# Tuning a minibinder against a DUF3231 family protein

The target, a DUF3231 family protein from Bacillales: MNLFEVFKDAIKPFLDGEKPPLNVGEVMNLWFYTTATEQTMRGEQVSYNIVQEPELKEMLRVVIHDVHGPIMEEVTEFMRAEGVPLPSMTPDKTIGDFRELPEGAHLSDEEVANLLSFNIVLGINYACRGMTEAVRPDVAAMFVKFQMRKMTYAVSLREFLMRKGWLKVPPVYKP

The starting binder, 65 residues long: SKYSEDISKMSKEWLKKLYKEYRLFFNGDSESNRKFFDDNMKNVTKKELEILVGSVFFFIEYHVQ

This is the structural model for those sequences.
């Protein structure tokens, strides 16, 4: 079986399918995803300004501009086009260097990296929910796209956490 | 998934190529999207790729078939 041909044969007719009105579940999942993505991006912007580790700073630049930014652009454009009200939003954080703040005024690099990982995993799971609850093909495809983009980023983030010794590994369960 | 056995038989290199084609199909084939994929997938494992490809085929089975 050629898995690539299976993909191409199945997906193109599906994406060209009919677009019934959005149902209340689809609207809520879009609204929630937008809200959650926007707020996690604010925390990433603050973290970008305070982290010490250059690789983590680059990973924050990537997640802001290459993961969450494009997701926000696509989901908000879709919601506007469909007449779905956007959630209220807070302003982007100004880029600056605040690494001289006292230790208790900000998160450490390890804490930033782990919260980033936790939020990426939550975003993967919520995208899966949006995909499975969708009836409209374009909504389902959009959420699978978001899930795939976050899963792709998560590969490098997990590898980074492992190299730093910052990955939180649950202990083996011994009953 | 009915595709799980086929996925497990594929080499790491074939899984990576297949997943990259899925990504470029959904996101568009652009220089920036290729760079995003390549940068984040440098150290990907075969097991991770099986999961990534499996999630795409779950979508296909659930919605398309």
């Amino acid at each position: 079986m050629n898995l690539f041909e299976v993909f191409k044969d199945a997906i193109k007719p599906f994406l060209d399918g009919e677009k019934p009105p959005l149902n209340v579940g689809e609207v809520m999942n879009l609204w929630f995803y937008t809200t959650a993505t926007e707020q996690t991006m604010r925390g990433e912007q603050v973290s970008y300004n305070i982290v010490q580790e250059p690789e983590l700073k680059e990973m924050l630049r990537v997640v802001i501009h290459d993961v969450h930014g494009p997701i926000m652009e696509e989901v908000t454009e879709f919601m506007r086009a469909e007449g779905v009200p956007l959630p209220s939003m807070t302003p982007d954080k100004t880029i600056g260097d605040f690494r001289e703040l006292p230790e208790g005024a900000h998160l450490s690099d390890e804490e930033v990296a782990n919260l980033l990982s936790f939020n990426i995993v939550l975003g993967i799971n919520y995208a899966c929910r949006g995909m499975t609850e969708a009836v409209r093909p374009d909504v389902a495809a959009m959420f699978v796209k978001f899930q795939m983009r976050k899963m792709t980023y998560a590969v490098s983030l997990r590898e980074f956490l492992m190299r730093k010794g910052w990955l939180k590994v649950p202990p083996v369960y011994k009953p | 998934s009915k595709y799980s056995e086929d996925i497990s038989k594929m080499s790491k290199e074939w899984l990576k190529k297949l997943y990259k084609e899925y990504r470029l199909f959904f996101n568009g084939d652009s220089e920036s999207n290729r760079k995003f994929f390549d940068d984040n997938m440098k150290n990907v494992t075969k097991k991770e790729l099986e999961i990534l490809v499996g999630s795409v085929f779950f979508f296909i089975e659930y919605h398309v078939q």

The site is mostly helical. Target Leu3, Phe4, Phe7, Ile11 and Phe14 form a hydrophobic stretch, joined by Met131, Val144 and Met148, while target Lys145, Arg149, Thr152 and Ser156 offer polar partners.

All structures and outcomes here are model predictions, not experimental results. Each step mutates the current lead, meaning the best design so far. Residues belong to the binder unless marked as the target's.

## Step 1: Asn43 to Glu

Q: How would Asn43 to Glu change the interaction with the target?

A: It is predicted to weaken it greatly. Asn43 sits in a loop, grazing target Glu159. A second negative charge there may cause repulsion, but the variant has no reliable pose to confirm this.

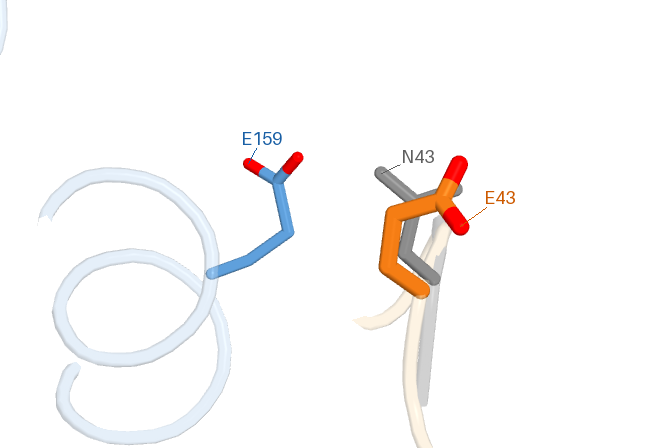
Asn43 to Glu beside target Glu159, with the old side chain gray, the new one orange and the target blue. These views use one predicted model apiece and draw its polar contacts as dashes; only those that persist from model to model count as bonds in the text.

## Step 2: Asn40 to His, Leu52 to Ile, Phe58 to Leu

Q: Do Asn40 to His, Leu52 to Ile and Phe58 to Leu strengthen, weaken or preserve binding?

A: They weaken it sharply, by this estimate. Asn40 hydrogen-bonds to target Ser156, while Leu52 and Phe58 rest on target Met151 and Met131, respectively. The variant cannot be placed confidently, and no single mutation can be blamed.

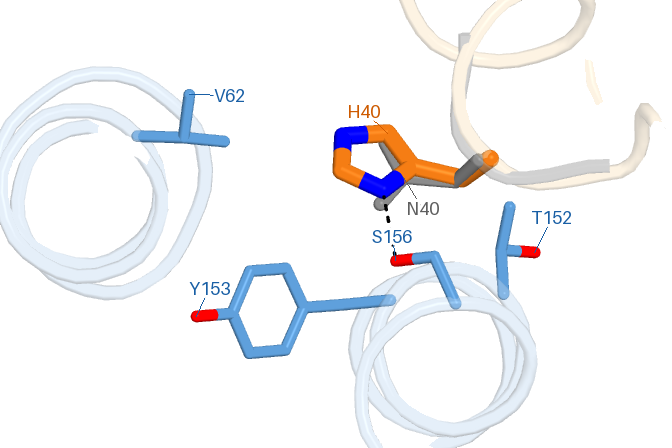
Asn40 to His among target Val62, Thr152, Tyr153 and Ser156.

## Step 3: Tyr22 to Lys, Phe25 to Tyr, Phe57 to Met

Q: What's the likely effect of Tyr22 to Lys, Phe25 to Tyr and Phe57 to Met?

A: Likely a large loss in binding. The original rings cover target Leu3, Phe7 and Ile11. Adding a charge beside this oily patch may be costly, though the mutations come together and the new pose is uncertain.

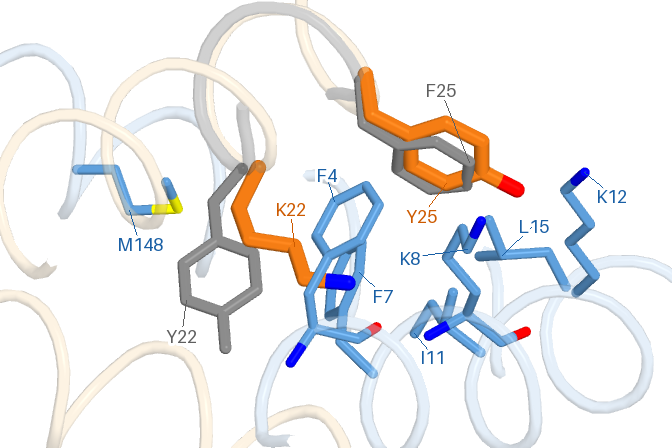
Phe25 to Tyr and Tyr22 to Lys, overlaid on the earlier pose near target Phe4, Phe7 and Ile11.

## Step 4: Phe26 to Tyr

Q: Is the Phe26 to Tyr variant going to bind worse?

A: Yes, far worse in the prediction. Phe26, on helix 2, nestles against target Phe7, Val144 and Met148. These nonpolar neighbours may not accommodate a hydroxyl, although no dependable pose emerges.

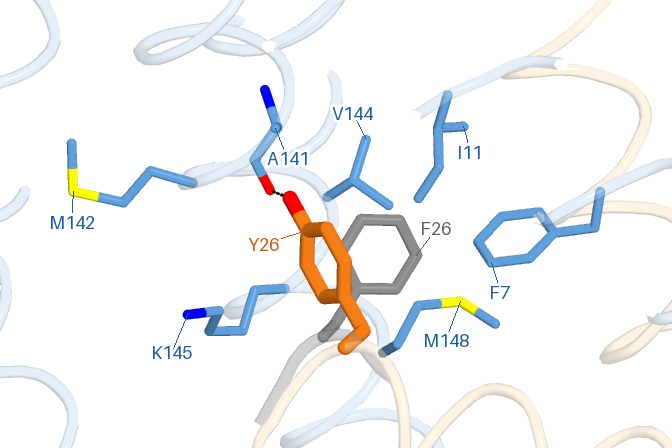
Phe26 to Tyr near target Phe7, Val144 and Met148.

## Step 5: His63 to Arg

Q: How would His63 to Arg change the interaction?

A: It is expected to weaken it. His63, on helix 4, touches target Phe14, Met131 and Ala140 and hydrogen-bonds to the backbone of that methionine. Arginine bonds to the backbone of target Ala134 instead and loses Ala140, suggesting that the compact ring fits better.

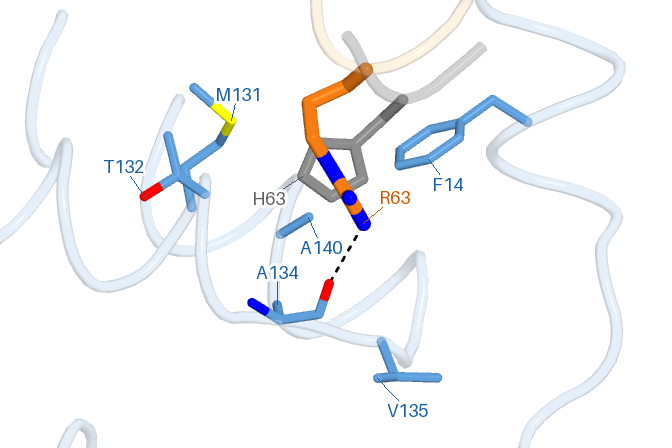
His63 to Arg with target Phe14, Met131, Ala134 and Ala140.

## Step 6: Phe58 to Tyr

Q: Does Phe58 to Tyr strengthen, weaken or preserve binding?

A: It weakens it, by this estimate. The ring stays on target Met131 and adds Thr132, while neighbouring Phe59 loses target Ala141. These small shifts do not clearly explain the loss. The starting design remains the current lead.

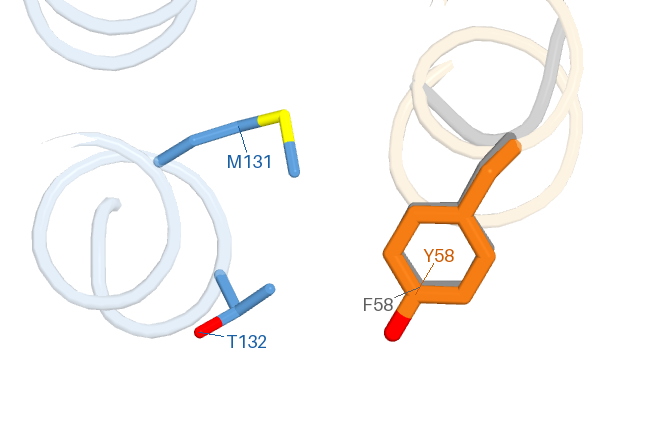
Phe58 to Tyr beside target Met131 and Thr132.

## Step 7: Tyr22 to Leu

Q: What's the likely effect of Tyr22 to Leu?

A: Likely a large gain in binding, and this variant becomes the current lead. Tyrosine touches only target Phe7, whereas leucine reaches both Phe4 and Phe7. Helix 4 gains too, with Ser55 meeting target Met151, Phe57 meeting target Phe7 and Ile60 meeting target Ala10, although Met10 leaves target Leu3. A smaller, wholly nonpolar side chain plausibly lets the helices settle more snugly.

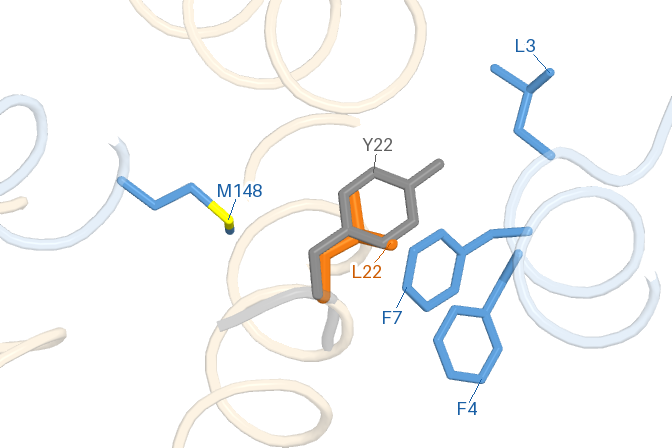
Tyr22 to Leu near target Phe4 and Phe7.

## Step 8: Tyr3 to Val

Q: Is the Tyr3 to Val variant going to bind worse?

A: Yes, much worse, as modelled. From helix 1, Tyr3 lies against target Met1, Leu3 and Val6. Valine makes no lasting contact, probably because it is too short.

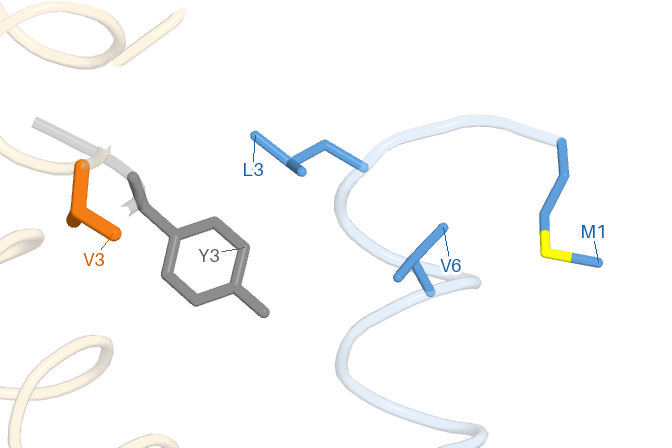
Tyr3 to Val with target Met1, Leu3 and Val6.

## Step 9: Phe59 to Leu

Q: How would Phe59 to Leu change the interaction?

A: It is predicted to weaken it severely. Phe59 bridges target Ile11 and Phe14 on one side and target Met131, Ala140, Ala141 and Val144 on the other. Leucine loses target Phe14 and both alanines, so hydrophobicity without the ring's breadth seems insufficient.

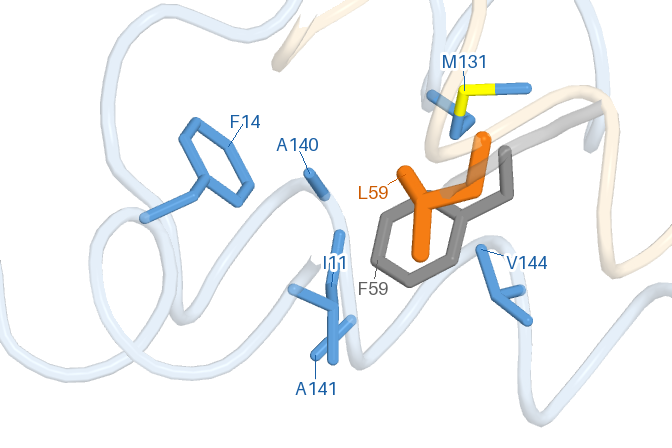
Phe59 to Leu among target Ile11, Phe14, Met131 and Val144.

## Step 10: Ser55 to Met, His63 to Gln, Val64 to Phe

Q: Do Ser55 to Met, His63 to Gln and Val64 to Phe strengthen, weaken or preserve binding?

A: They weaken it greatly, by this estimate. Met55 keeps the contact with target Met151, and Gln63 retains the backbone hydrogen bond but loses target Phe14. Phe64 trades target Ala10 for Ile11 and Pro137, while the binder's Phe59 loses target Ile11. Crowding is possible, but the effects cannot be separated.

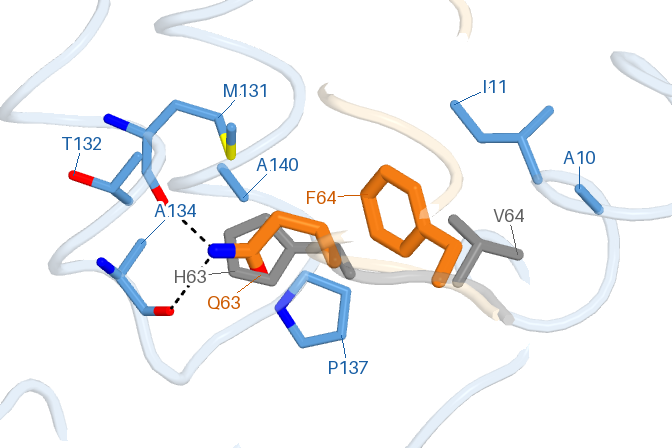
His63 to Gln and Val64 to Phe near target Ile11, Met131 and Pro137.

## Step 11: Met41 to Glu

Q: What's the likely effect of Met41 to Glu?

A: Likely a gain in binding, so the mutation is carried forward. This helix 3 position keeps target Thr152 but gives up Val155. Elsewhere, Phe25, Phe26 and Phe37 pick up contacts, and Arg23 no longer sits near the like charge of target Arg149. The benefit may therefore be indirect.

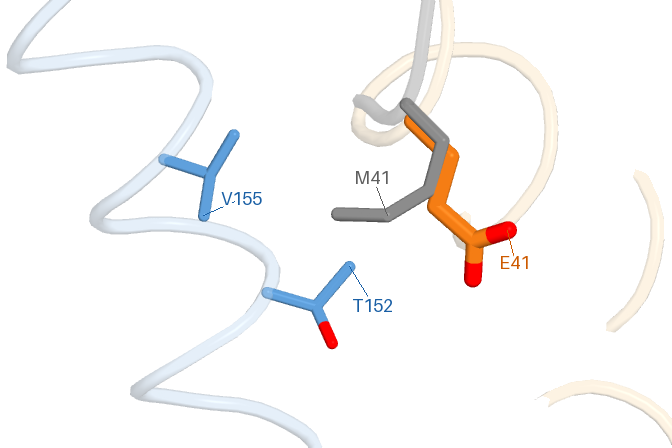
Met41 to Glu beside target Thr152 and Val155.

## Step 12: Tyr3 to Val

Q: With Glu41 in place, is the Tyr3 to Val variant going to bind worse?

A: Yes, the prediction is again far worse. Tyr3 now touches only target Val6, and valine loses even that. Asp6 and Leu18 also come off target Leu3, hinting that the tyrosine steadies this whole corner.

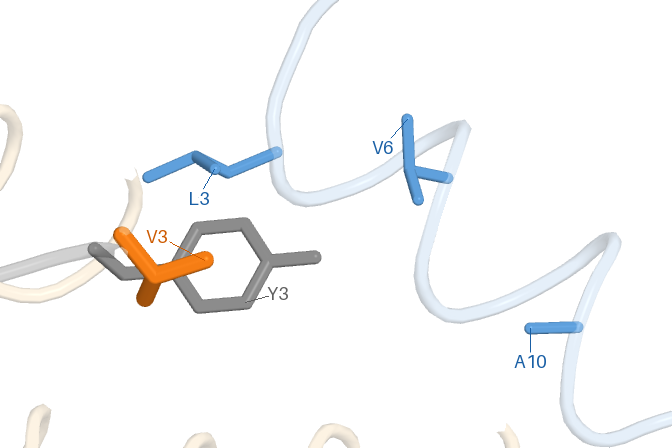
Tyr3 to Val with target Leu3, Val6 and Ala10.

## Step 13: Trp14 to Glu, Arg23 to Phe, Glu41 to Met

Q: How would Trp14 to Glu, Arg23 to Phe and Glu41 to Met change the interaction?

A: They are predicted to strengthen it, and all three enter the current lead. Phe23 rests on target Met148, which arginine only brushes, and Met41 regains target Val155. Position 14 has no stable target contact either way. Removing the positive charge near target Arg149 may make Glu41 dispensable, but no mutation earns the credit alone.

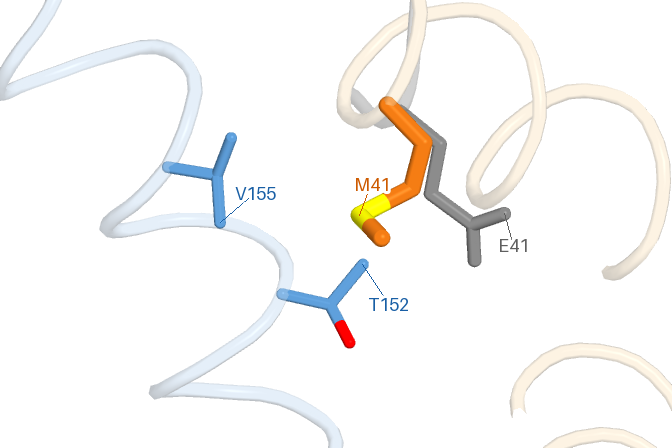
Glu41 to Met beside target Thr152 and Val155.

## Step 14: Glu21 to Asp, Asn27 to Asp, Val64 to Ile

Q: Do Glu21 to Asp, Asn27 to Asp and Val64 to Ile strengthen, weaken or preserve binding?

A: They roughly preserve it, by this estimate, and are not kept. Asp21 stays on target Phe4, Asp27 turns a hydrogen bond with target Arg149 into a salt bridge, and Ile64 adds target Ile11. Phe23 loses target Met148, so gains and losses may cancel.

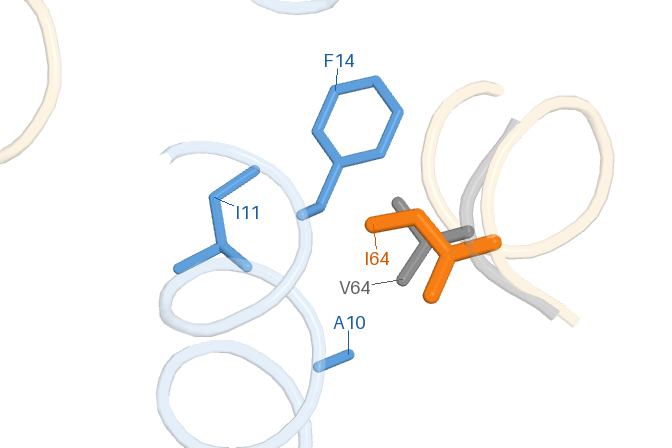
Val64 to Ile with target Ala10, Ile11 and Phe14.

## Step 15: Tyr19 to Met, Met41 to Asn, Phe59 to Thr

Q: What's the likely effect of Tyr19 to Met, Met41 to Asn and Phe59 to Thr?

A: Likely a steep loss in binding. Met19 lacks tyrosine's hydrogen bonds to target Thr152 and the Met148 backbone. Asn41 loses target Val155 and scarcely reaches Thr152, while Thr59 gives up target Ile11, Phe14 and Ala140. That echoes step 9, though all three mutations could contribute.

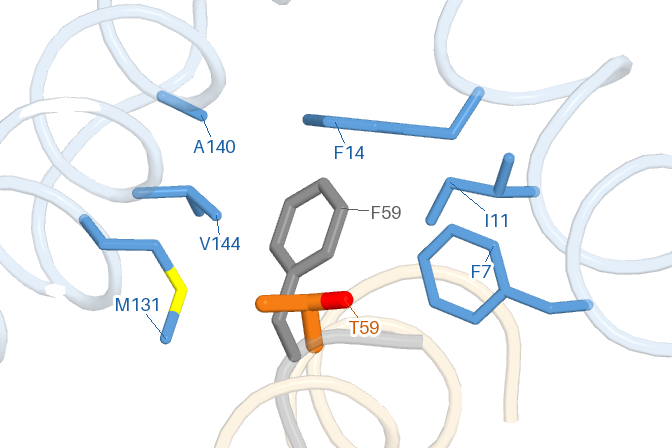
Phe59 to Thr among target Ile11, Phe14, Met131 and Val144.

## Step 16: Phe26 to Met

Q: Is the Phe26 to Met variant going to bind worse?

A: No, it is expected to bind about equally, and the current lead stays. Methionine keeps the ring's packing partners and adds target Ile11, though hydrogen bonds from the position 26 backbone to target Lys145 and from Asn27 to target Arg149 disappear. Alongside step 4, this suggests that nonpolar character matters more here than aromaticity.

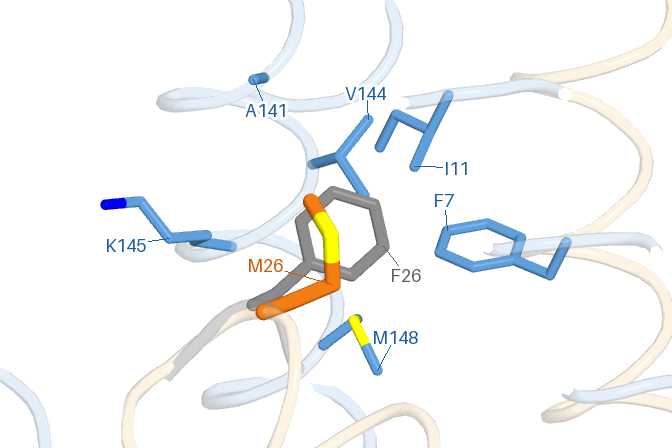
Phe26 to Met among target Phe7, Ile11, Val144 and Met148.

## What this target wants from a binder

The best design comes from step 13 and is predicted to bind far better than the start. It carries Trp14 to Glu, Tyr22 to Leu and Arg23 to Phe, with Met41 restored.

Its sequence: SKYSEDISKMSKEELKKLYKELFLFFNGDSESNRKFFDDNMKNVTKKELEILVGSVFFFIEYHVQ

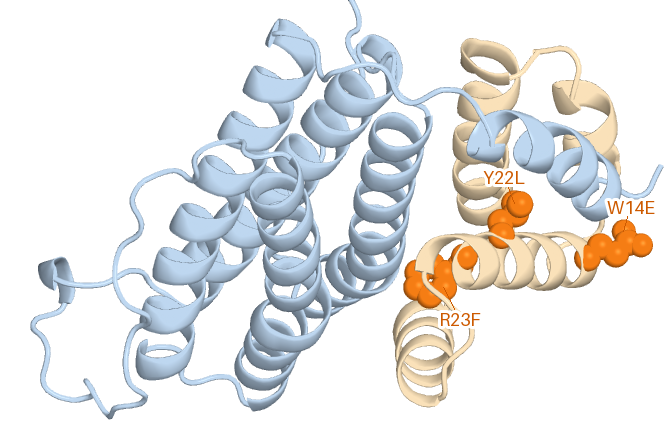
The final complex, with the target pale blue, the binder pale orange and side chains that differ from the start as orange spheres.

The predictions favor well-fitted nonpolar side chains on helices 2 and 4: leucine at 22 against target Phe4 and Phe7, phenylalanine or methionine at 26, and a broad phenylalanine ring at 59. They also prefer tyrosine's reach at 3, phenylalanine at 58 and a compact, hydrogen-bonding histidine at 63. Support for Phe23, and for the hydrogen bonds of Tyr19 and Asn40, is less direct because it comes from combined mutations.

They disfavor shrinking positions 3 or 59, using tyrosine at 22, 26 or 58, and placing glutamate at 43 near target Glu159.